The target is a pyridoxamine 5'-phosphate oxidase family protein from Actinophytocola.

Target sequence: MDGVSPDLNPGLARLLEPWPEPDLDEQAFPFVTVDEAGFPHVMLLCTPELLPAGDALLVAIASTTARANLTRTGTATLIAADGEVAHYAKLRVLATEEHPGFACLTCEVVWHMRDSLGIPLRPMEFHATPAIAANERWAGTRAALVALRDRSVRP

Starting minibinder: GRRRTVIQMFRDLAAFLEKEGEKRGAAPDDIVSAPVNLDGDTSKPPEYWADYSLKNKIIKTERIR

Predicted starting complex, target first:
Amino acid sequence: MDGVSPDLNPGLARLLEPWPEPDLDEQAFPFVTVDEAGFPHVMLLCTPELLPAGDALLVAIASTTARANLTRTGTATLIAADGEVAHYAKLRVLATEEHPGFACLTCEVVWHMRDSLGIPLRPMEFHATPAIAANERWAGTRAALVALRDRSVRP
Amino acid sequence: GRRRTVIQMFRDLAAFLEKEGEKRGAAPDDIVSAPVNLDGDTSKPPEYWADYSLKNKIIKTERIR
């Protein structure tokens, strides 16, 4: 692990690019941290909260529990489904940028697996509506992620 | 000019904060705090507060103002 990290998988990065379509079911991506008792804590993210930035993944997190877990351990796992393939990405948090009510994480991928049983996967989903997008403040949190990416990644 | 990835940017910042901790005599579980620019440019007014956990190797930043 030291000195060598996999890049962000291009298939995973493409899966995270789309903005949720109004009134469609959109994938909810489990984001797993570990609590003080050693149990996994799971929260669900949508693509506005997940922004590829070169070899990094930028993540917007509002959950106070997940943020506390990350402060303690610095690690998380993202799970994503793409047809017959499950992506398991283990992440190390390098930095957080604090905002009122949420944090933007800069994560490196430290381990990645593509798992397939040859069986189509049906992920957990959000039914995306304009009301849900507003309540979750996707536009504002995405803007913070984009600004962070733009300050960091240069040609 | 040389490019920096976002990962390298934060690794460089962590290295700077490690050195600040050494200069201050910080203990291994201390937090080292400094005003910074994320690109490391000291010729400009700093835009962020950084709190660096020496134990966990995680940088927390918050914009000044």
């Amino acid at each position: 692990m030291d000195g060598v990290s996999p890049d962000l998988n291009p298939g995973l990065a493409r899966l995270l690019e789309p903005w949720p379509e109004p009134d469609l079911d959109e994938q909810a991506f489990p984001f797993v941290t570990v609590d003080e008792a050693g149990f996994p804590h799971v929260m669900l993210l949508c693509t506005p909260e997940l922004l590829p930035a070169g070899d990094a993944l930028l993540v917007a997190i509002a959950s106070t529990t997940a943020r506390a877990n990350l402060t303690r351990t610095g690690t998380a796992t993202l799970i994503a489904a793409d047809g017959e393939v499950a992506h398991y990405a283990k992440l190390r948090v390098l930095a957080t940028e604090e905002h009122p009510g949420f944090a933007c994480l800069t994560c490196e991928v430290v381990w990645h697996m593509r798992d397939s049983l040859g069986i189509p996967l049906r992920p957990m989903e959000f039914h995306a509506t304009p009301a849900i997008a507003a309540n979750e403040r996707w536009a504002g949190t995405r803007a913070a992620l984009v600004a962070l990416r733009d300050r960091s990644v240069r040609p | 000019g040389r490019r920096r990835t976002v990962i390298q940017m934060f690794r460089d910042l962590a290295a700077f904060l490690e050195k600040e901790g050494e200069k201050r005599g910080a203990a291994p579980d201390d937090i080292v705090s400094a005003p910074v620019n994320l690109d490391g440019d000291t010729s400009k007014p700093p835009e962020y507060w950084a709190d660096y956990s020496l134990k966990n190797k995680i940088i927390k930043t918050e914009r000044i103002r």

All structures and binding effects here are computed, and only experiments could confirm them.

Does the mutant with methionine in place of Ile7 retain less affinity than its parent, the starting design? Yes, it is predicted to retain less. In the binder's first helix, Ile7 rests against the target's Asp55, Ala56, Leu94 and Glu108. The mutant cannot be placed reliably, but a longer, more flexible chain may fit this patch less well than compact isoleucine. Ile7 stays.

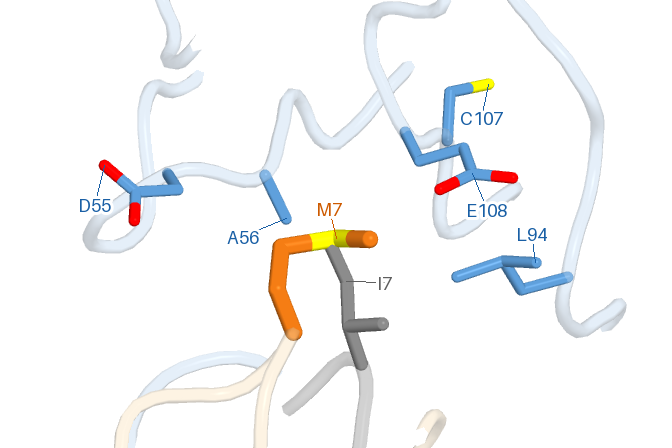
Methionine (orange) in place of Ile7 (gray), with target residues including Asp55, Ala56, Leu94 and Glu108 in blue. Here and below, any dashes link polar atoms that lie close in one sampled model; the description keeps to bonds found in a majority of the models.

What does tyrosine in place of Phe10 do to recognition of the target? Predicted recognition improves greatly, and this mutant becomes the parent. Phe10, also in the first helix, lies against the target's Ala95, Thr106 and Leu148; tyrosine keeps Ala95 and Thr106. These contacts do not explain the gain, though a hydroxyl may suit the partly polar surroundings.

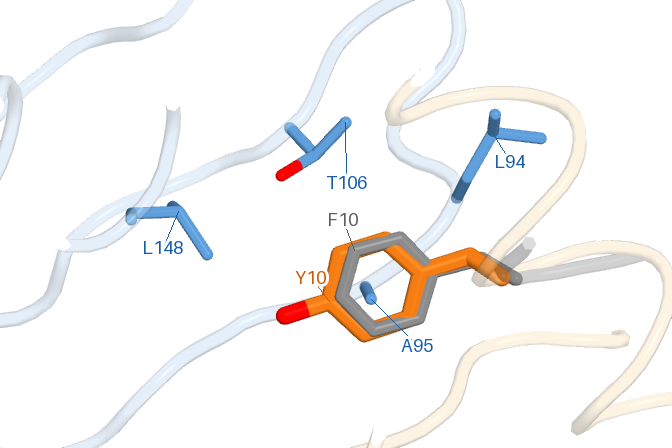
Tyrosine in place of Phe10, with the target's Leu94, Ala95, Thr106 and Leu148.

Does threonine in place of Ile7 confer improved recognition? No, predicted recognition worsens sharply, and the parent stands. No dependable bound arrangement emerges. Threonine is branched like isoleucine but shorter and polar, so it probably covers the target's nonpolar Ala56 and Leu94 poorly.

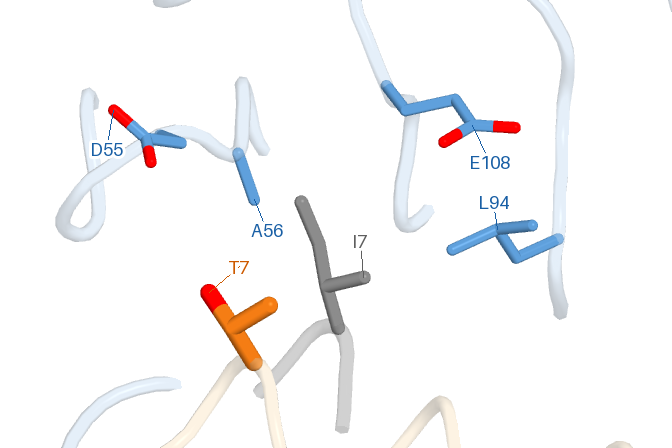
Threonine in place of Ile7, overlaid on the parent's pose, with the target's Asp55, Ala56, Leu94 and Glu108.

With arginine in place of Ile58, how does the binder compare with the parent? It is predicted to bind worse, so Ile58 stays. In the binder's third strand, isoleucine touches the target's Gly74. Arginine keeps that contact, reaches the target's Val93 and hydrogen bonds to its Thr71 backbone. However, the binder's Asn56 loses its own bond to that backbone, and its Arg3 leaves the target's Val153. These losses may outweigh the gains.

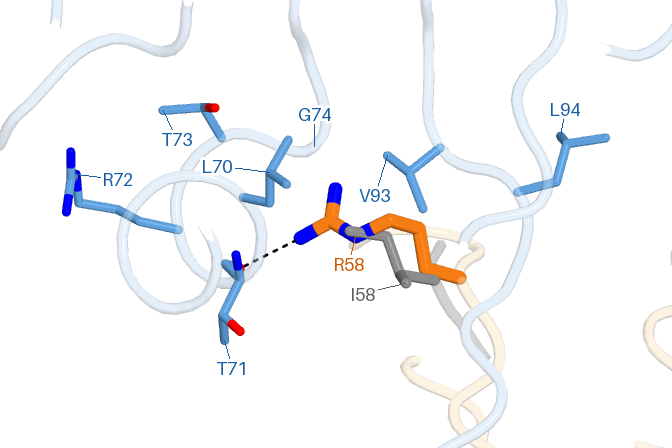
Arginine in place of Ile58, with target residues including Thr71, Gly74 and Val93.

Does the mutant with threonine in place of Ile59 lose or gain affinity? It loses a great deal of predicted affinity and is dropped. Ile59 joins the third strand to the target's Leu94 and Thr96 through backbone hydrogen bonds, and sits against Ala95 between them. The mutant's position is uncertain. Since threonine offers the same backbone groups, the nonpolar side chain probably helps secure the pairing.

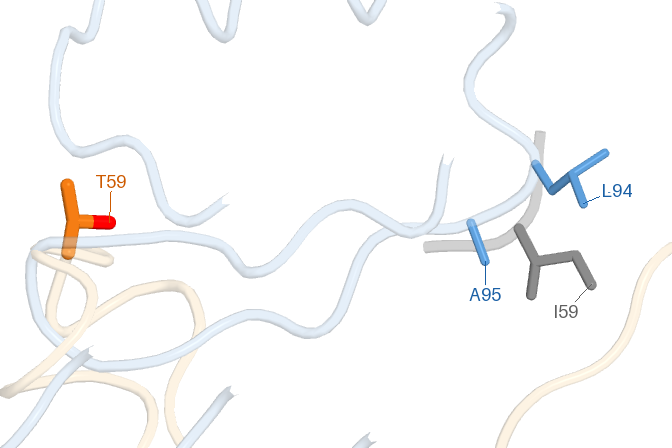
Threonine in place of Ile59, overlaid on the parent's pose, with the target's Leu94 and Ala95.

Does lysine in place of Ala27 leave the binder with less affinity than the parent? No, it is predicted to hold more, and the substitution is carried forward. Neither residue makes lasting contact with the target from this loop, and the binder's Arg3 loses touch with the target's Val153. The contacts leave the gain unexplained; an indirect effect on charge or loop shape is possible.

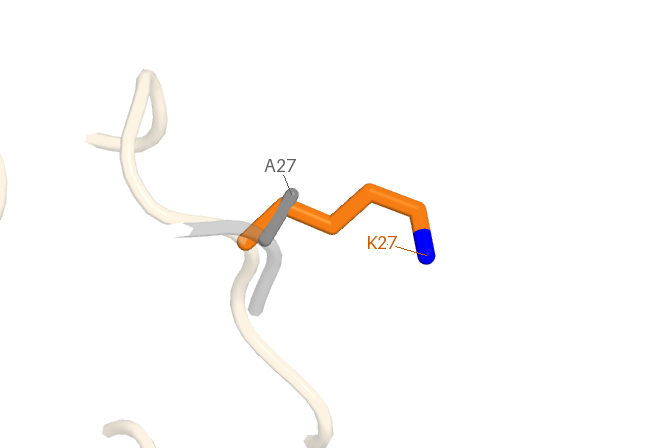
Lysine in place of Ala27, with no target residue near enough to draw.

How does threonine in place of Ile7 affect recognition in this new parent? Predicted recognition again suffers badly, and Ile7 is kept. Here isoleucine has its earlier contacts plus a hydrogen bond from its backbone to the target's Asp55, whereas the mutant has no well-defined placement. The binder's Lys27 apparently cannot make up for the smaller, polar side chain.

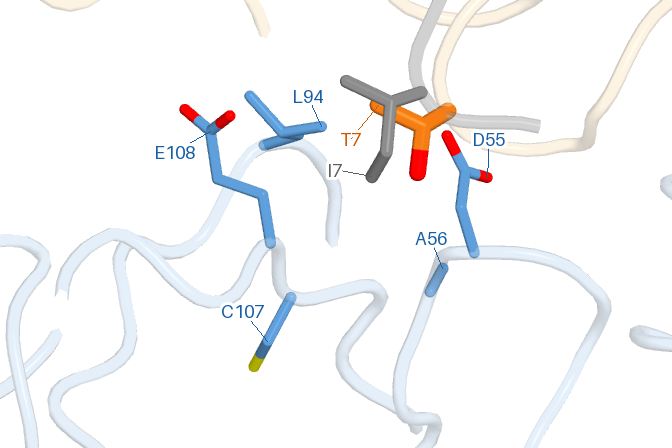
Threonine in place of Ile7, overlaid on the parent's pose, with the target's Asp55, Ala56, Leu94, Cys107 and Glu108.

Does leucine in place of Arg63 improve recognition? No, it is predicted to be far worse, and Arg63 remains. This third-strand arginine lies near the target's Arg151, so leucine might seem to relieve repulsion between positive charges. Yet the mutant cannot be docked with confidence. The parent's contacts do not explain why, although the target's nearby Glu97 may favor a positive neighbor.

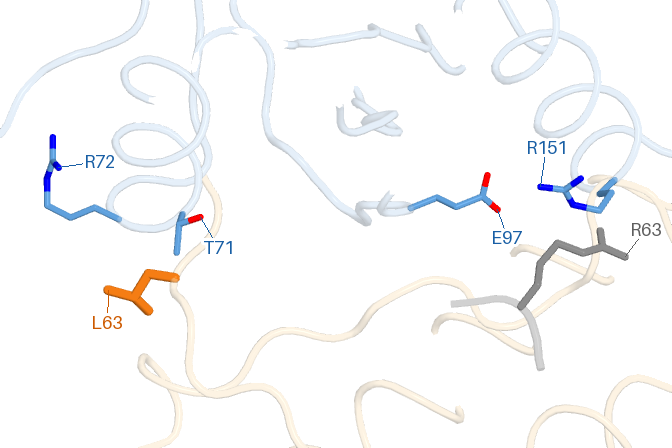
Leucine in place of Arg63, overlaid on the parent's pose, with the target's Thr71, Arg72, Glu97 and Arg151.

Given histidine in place of Tyr48, how does binding compare with the parent's? Modelled binding is weaker, and the parent is retained. From the binder's second strand, Tyr48 hydrogen bonds to the target's Arg151. Histidine holds no consistent contact, probably because it is too short, and the return of the binder's Arg3 to the target's Val153 does not compensate.

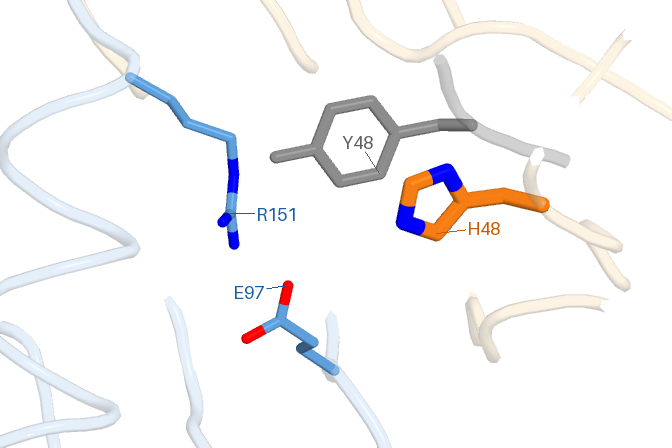
Histidine in place of Tyr48, with the target's Glu97 and Arg151.

Is affinity lost or gained with glutamate in place of Tyr48? Much is lost in the prediction, so tyrosine stays. Glutamate could in principle replace the hydrogen bond to the target's Arg151 with a salt bridge, but no trustworthy complex appears. Like histidine, it may lack tyrosine's reach, and the target's Glu97 may also repel it.

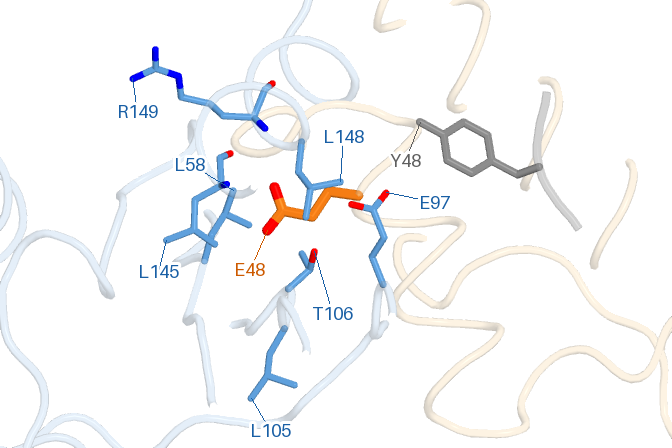
Glutamate in place of Tyr48, overlaid on the parent's pose, with target residues including Glu97, Leu148 and Arg149.

Does the mutant with phenylalanine in place of Tyr10 retain less affinity than the parent? Yes, it is predicted to retain far less, and Tyr10 is kept. In this parent, tyrosine lies against the target's Leu94, Ala95 and Thr106 and hydrogen bonds to its Ser152. Phenylalanine keeps only Ala95 and Thr106. The side chains differ by just a hydroxyl, which suggests that the Ser152 bond helps seat the ring.

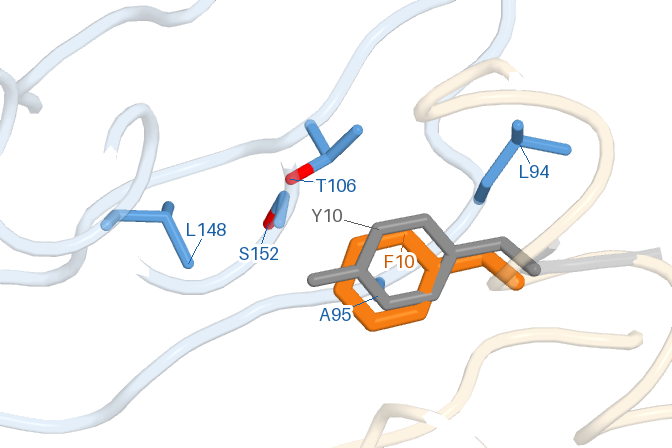
Phenylalanine in place of Tyr10, with the target's Leu94, Ala95, Thr106, Leu148 and Ser152.

What is the effect on recognition of isoleucine in place of Thr61? Predicted recognition suffers, and the mutant is set aside. In the third strand, Thr61 pairs backbone to backbone with the target's Thr96, and its hydroxyl also bonds to that backbone. Isoleucine loses the hydroxyl bond but extends the pairing to the target's Glu98 and touches its Glu97. The binder's Arg3 and Asn56 also gain contacts, with the target's Pro155 and Arg72 backbone respectively. Added contacts evidently need not make a better design.

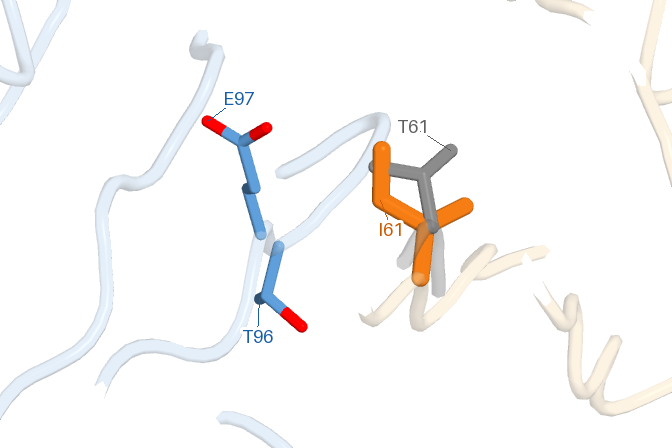
Isoleucine in place of Thr61, with the target's Thr96 and Glu97.

Does arginine in place of Tyr10 confer better recognition? No, computed recognition falls steeply, and the parent stands. How this mutant would sit is unresolved. Arginine can donate hydrogen bonds, but a flexible, charged chain is probably a poor substitute for a ring against the target's Leu94, Ala95 and Thr106.

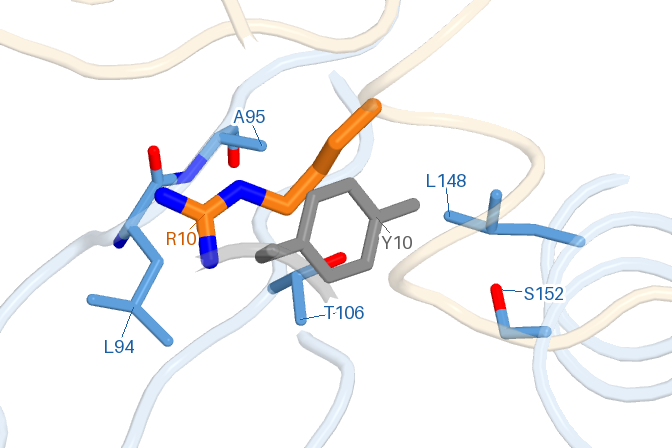
Arginine in place of Tyr10, overlaid on the parent's pose, with the target's Leu94, Ala95, Thr106, Leu148 and Ser152.

With phenylalanine in place of Val6, how does the binder fare against the parent? It is expected to bind far worse, so Val6 stays. This first-helix valine nestles among the target's Ala56, Ser152 and Val153, with its backbone hydrogen bonded to Asp55. The mutant finds no convincing fit, perhaps because the ring is too bulky for that space.

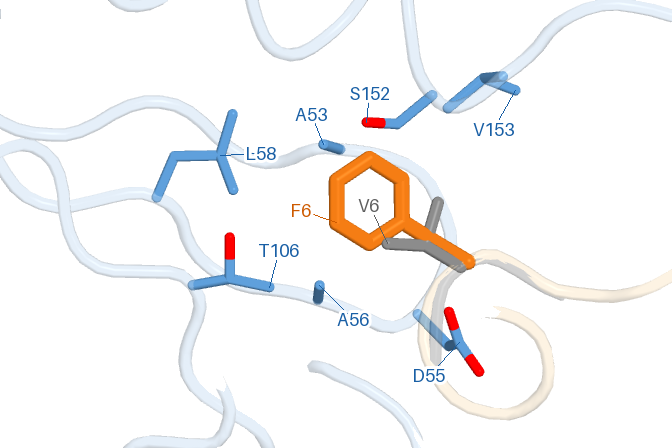
Phenylalanine in place of Val6, with target residues including Asp55, Ala56, Ser152 and Val153.

Does valine in place of Ile58 cost or add affinity? It costs a great deal of predicted affinity and is not kept. In this parent, Ile58 only grazes the target around Thr71, Gly74 and Val93, yet shortening it leaves the complex uncertain. Such light contact does not explain the loss. Since arginine also fares worse, isoleucine may help shape the binder's own strand.

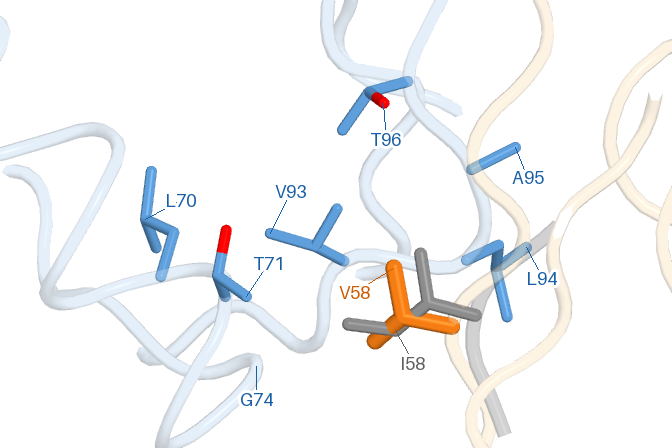
Valine in place of Ile58, with target residues including Leu70, Thr71, Gly74 and Val93.

Does the mutant with leucine in place of Thr61 retain less affinity than the parent? No, it is predicted to hold far more, and it becomes the parent. Leucine gives up the hydroxyl bond but pairs its backbone with the target's Glu98 as well as Thr96, while the binder's Leu38 meets the target's Arg151. Isoleucine makes the same pairing and fares worse, so neither those bonds nor nonpolar character alone explains the gain. Leucine's branch, farther from the backbone, may fit better.

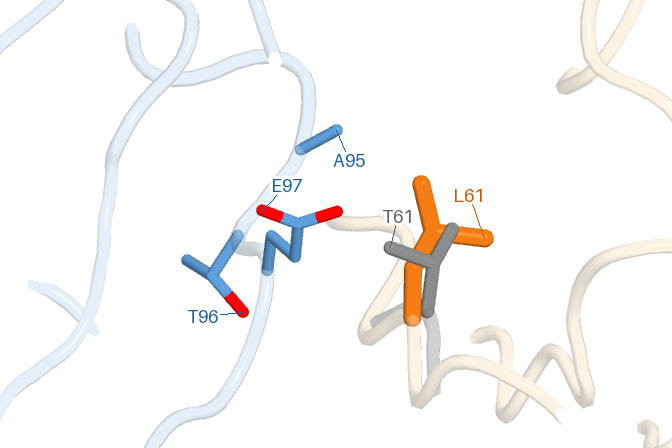
Leucine in place of Thr61, with the target's Ala95, Thr96 and Glu97.

How does recognition respond to methionine in place of Asn56? It suffers heavily in the prediction, and Asn56 remains. From a binder loop, asparagine hydrogen bonds to the backbone of the target's Thr71. Methionine's side chain cannot donate such a bond, which may be why the mutant has no reliable placement.

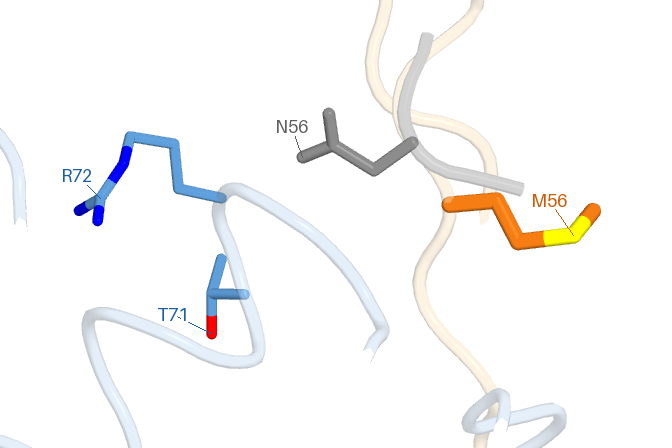
Methionine in place of Asn56, overlaid on the parent's pose, with the target's Thr71 and Arg72.

Does arginine in place of Ile7 improve recognition? No, predicted recognition worsens, and Ile7 stays. Arginine keeps the backbone bond to the target's Asp55 and the contact with its Glu108, adding a salt bridge there and hydrogen bonds to the target backbone at Pro6 and Val109. The binder's Glu62 also meets the target's Glu98. But the snug fit against Asp55, Ala56 and Leu94 is lost, and that appears to matter more.

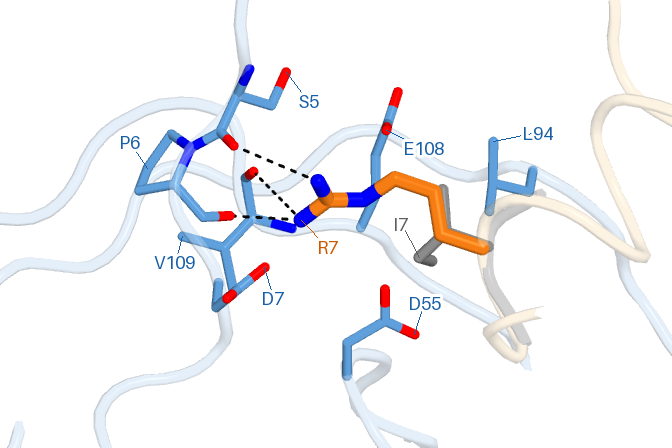
Arginine in place of Ile7, with target residues including Pro6, Asp55, Leu94, Glu108 and Val109.

The best design carries tyrosine in place of Phe10, lysine in place of Ala27 and leucine in place of Thr61. It is predicted to bind far better than the start, through a confidently modelled interface.

Final sequence: GRRRTVIQMYRDLAAFLEKEGEKRGAKPDDIVSAPVNLDGDTSKPPEYWADYSLKNKIIKLERIR

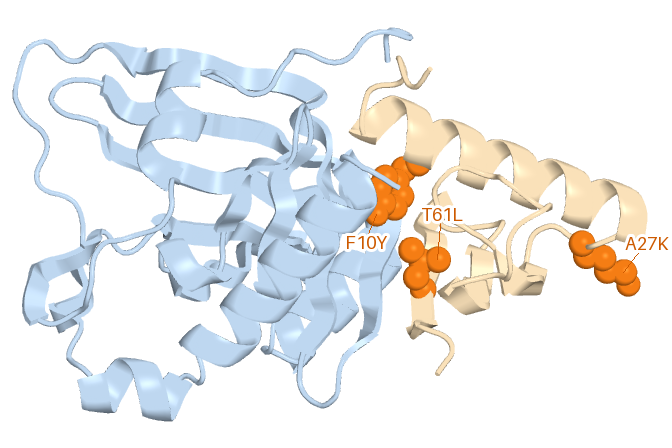
The whole final complex, with the target pale blue, the binder pale orange and the side chains that differ from the start as orange spheres.

The predictions favor an interface carried by the binder's first helix and third strand. In the helix, they favor a small valine at position 6, isoleucine at 7 against the target's Ala56 and Leu94, and tyrosine at 10, offering both a ring and a hydroxyl for the target's Ser152. The binder's Arg11, never varied, adds a salt bridge to the target's Glu108. In the strand, which pairs with the target's Leu94, Thr96 and Glu98, they favor isoleucine at 58 and 59, leucine at 61 and arginine at 63. Around these, they favor the binder's Tyr48 reaching the target's Glu97 and Arg151, its Asn56 bonding to the target's Thr71 backbone, and its Lys27 away from the interface.

The predictions argue against adding bulk at binder position 6, trading nonpolar fit for polar groups at 7 or 59, and removing the hydrogen-bonding groups at 10, 48 or 56. They also warn against treating similar side chains as interchangeable, as valine at 58 and isoleucine at 61 show.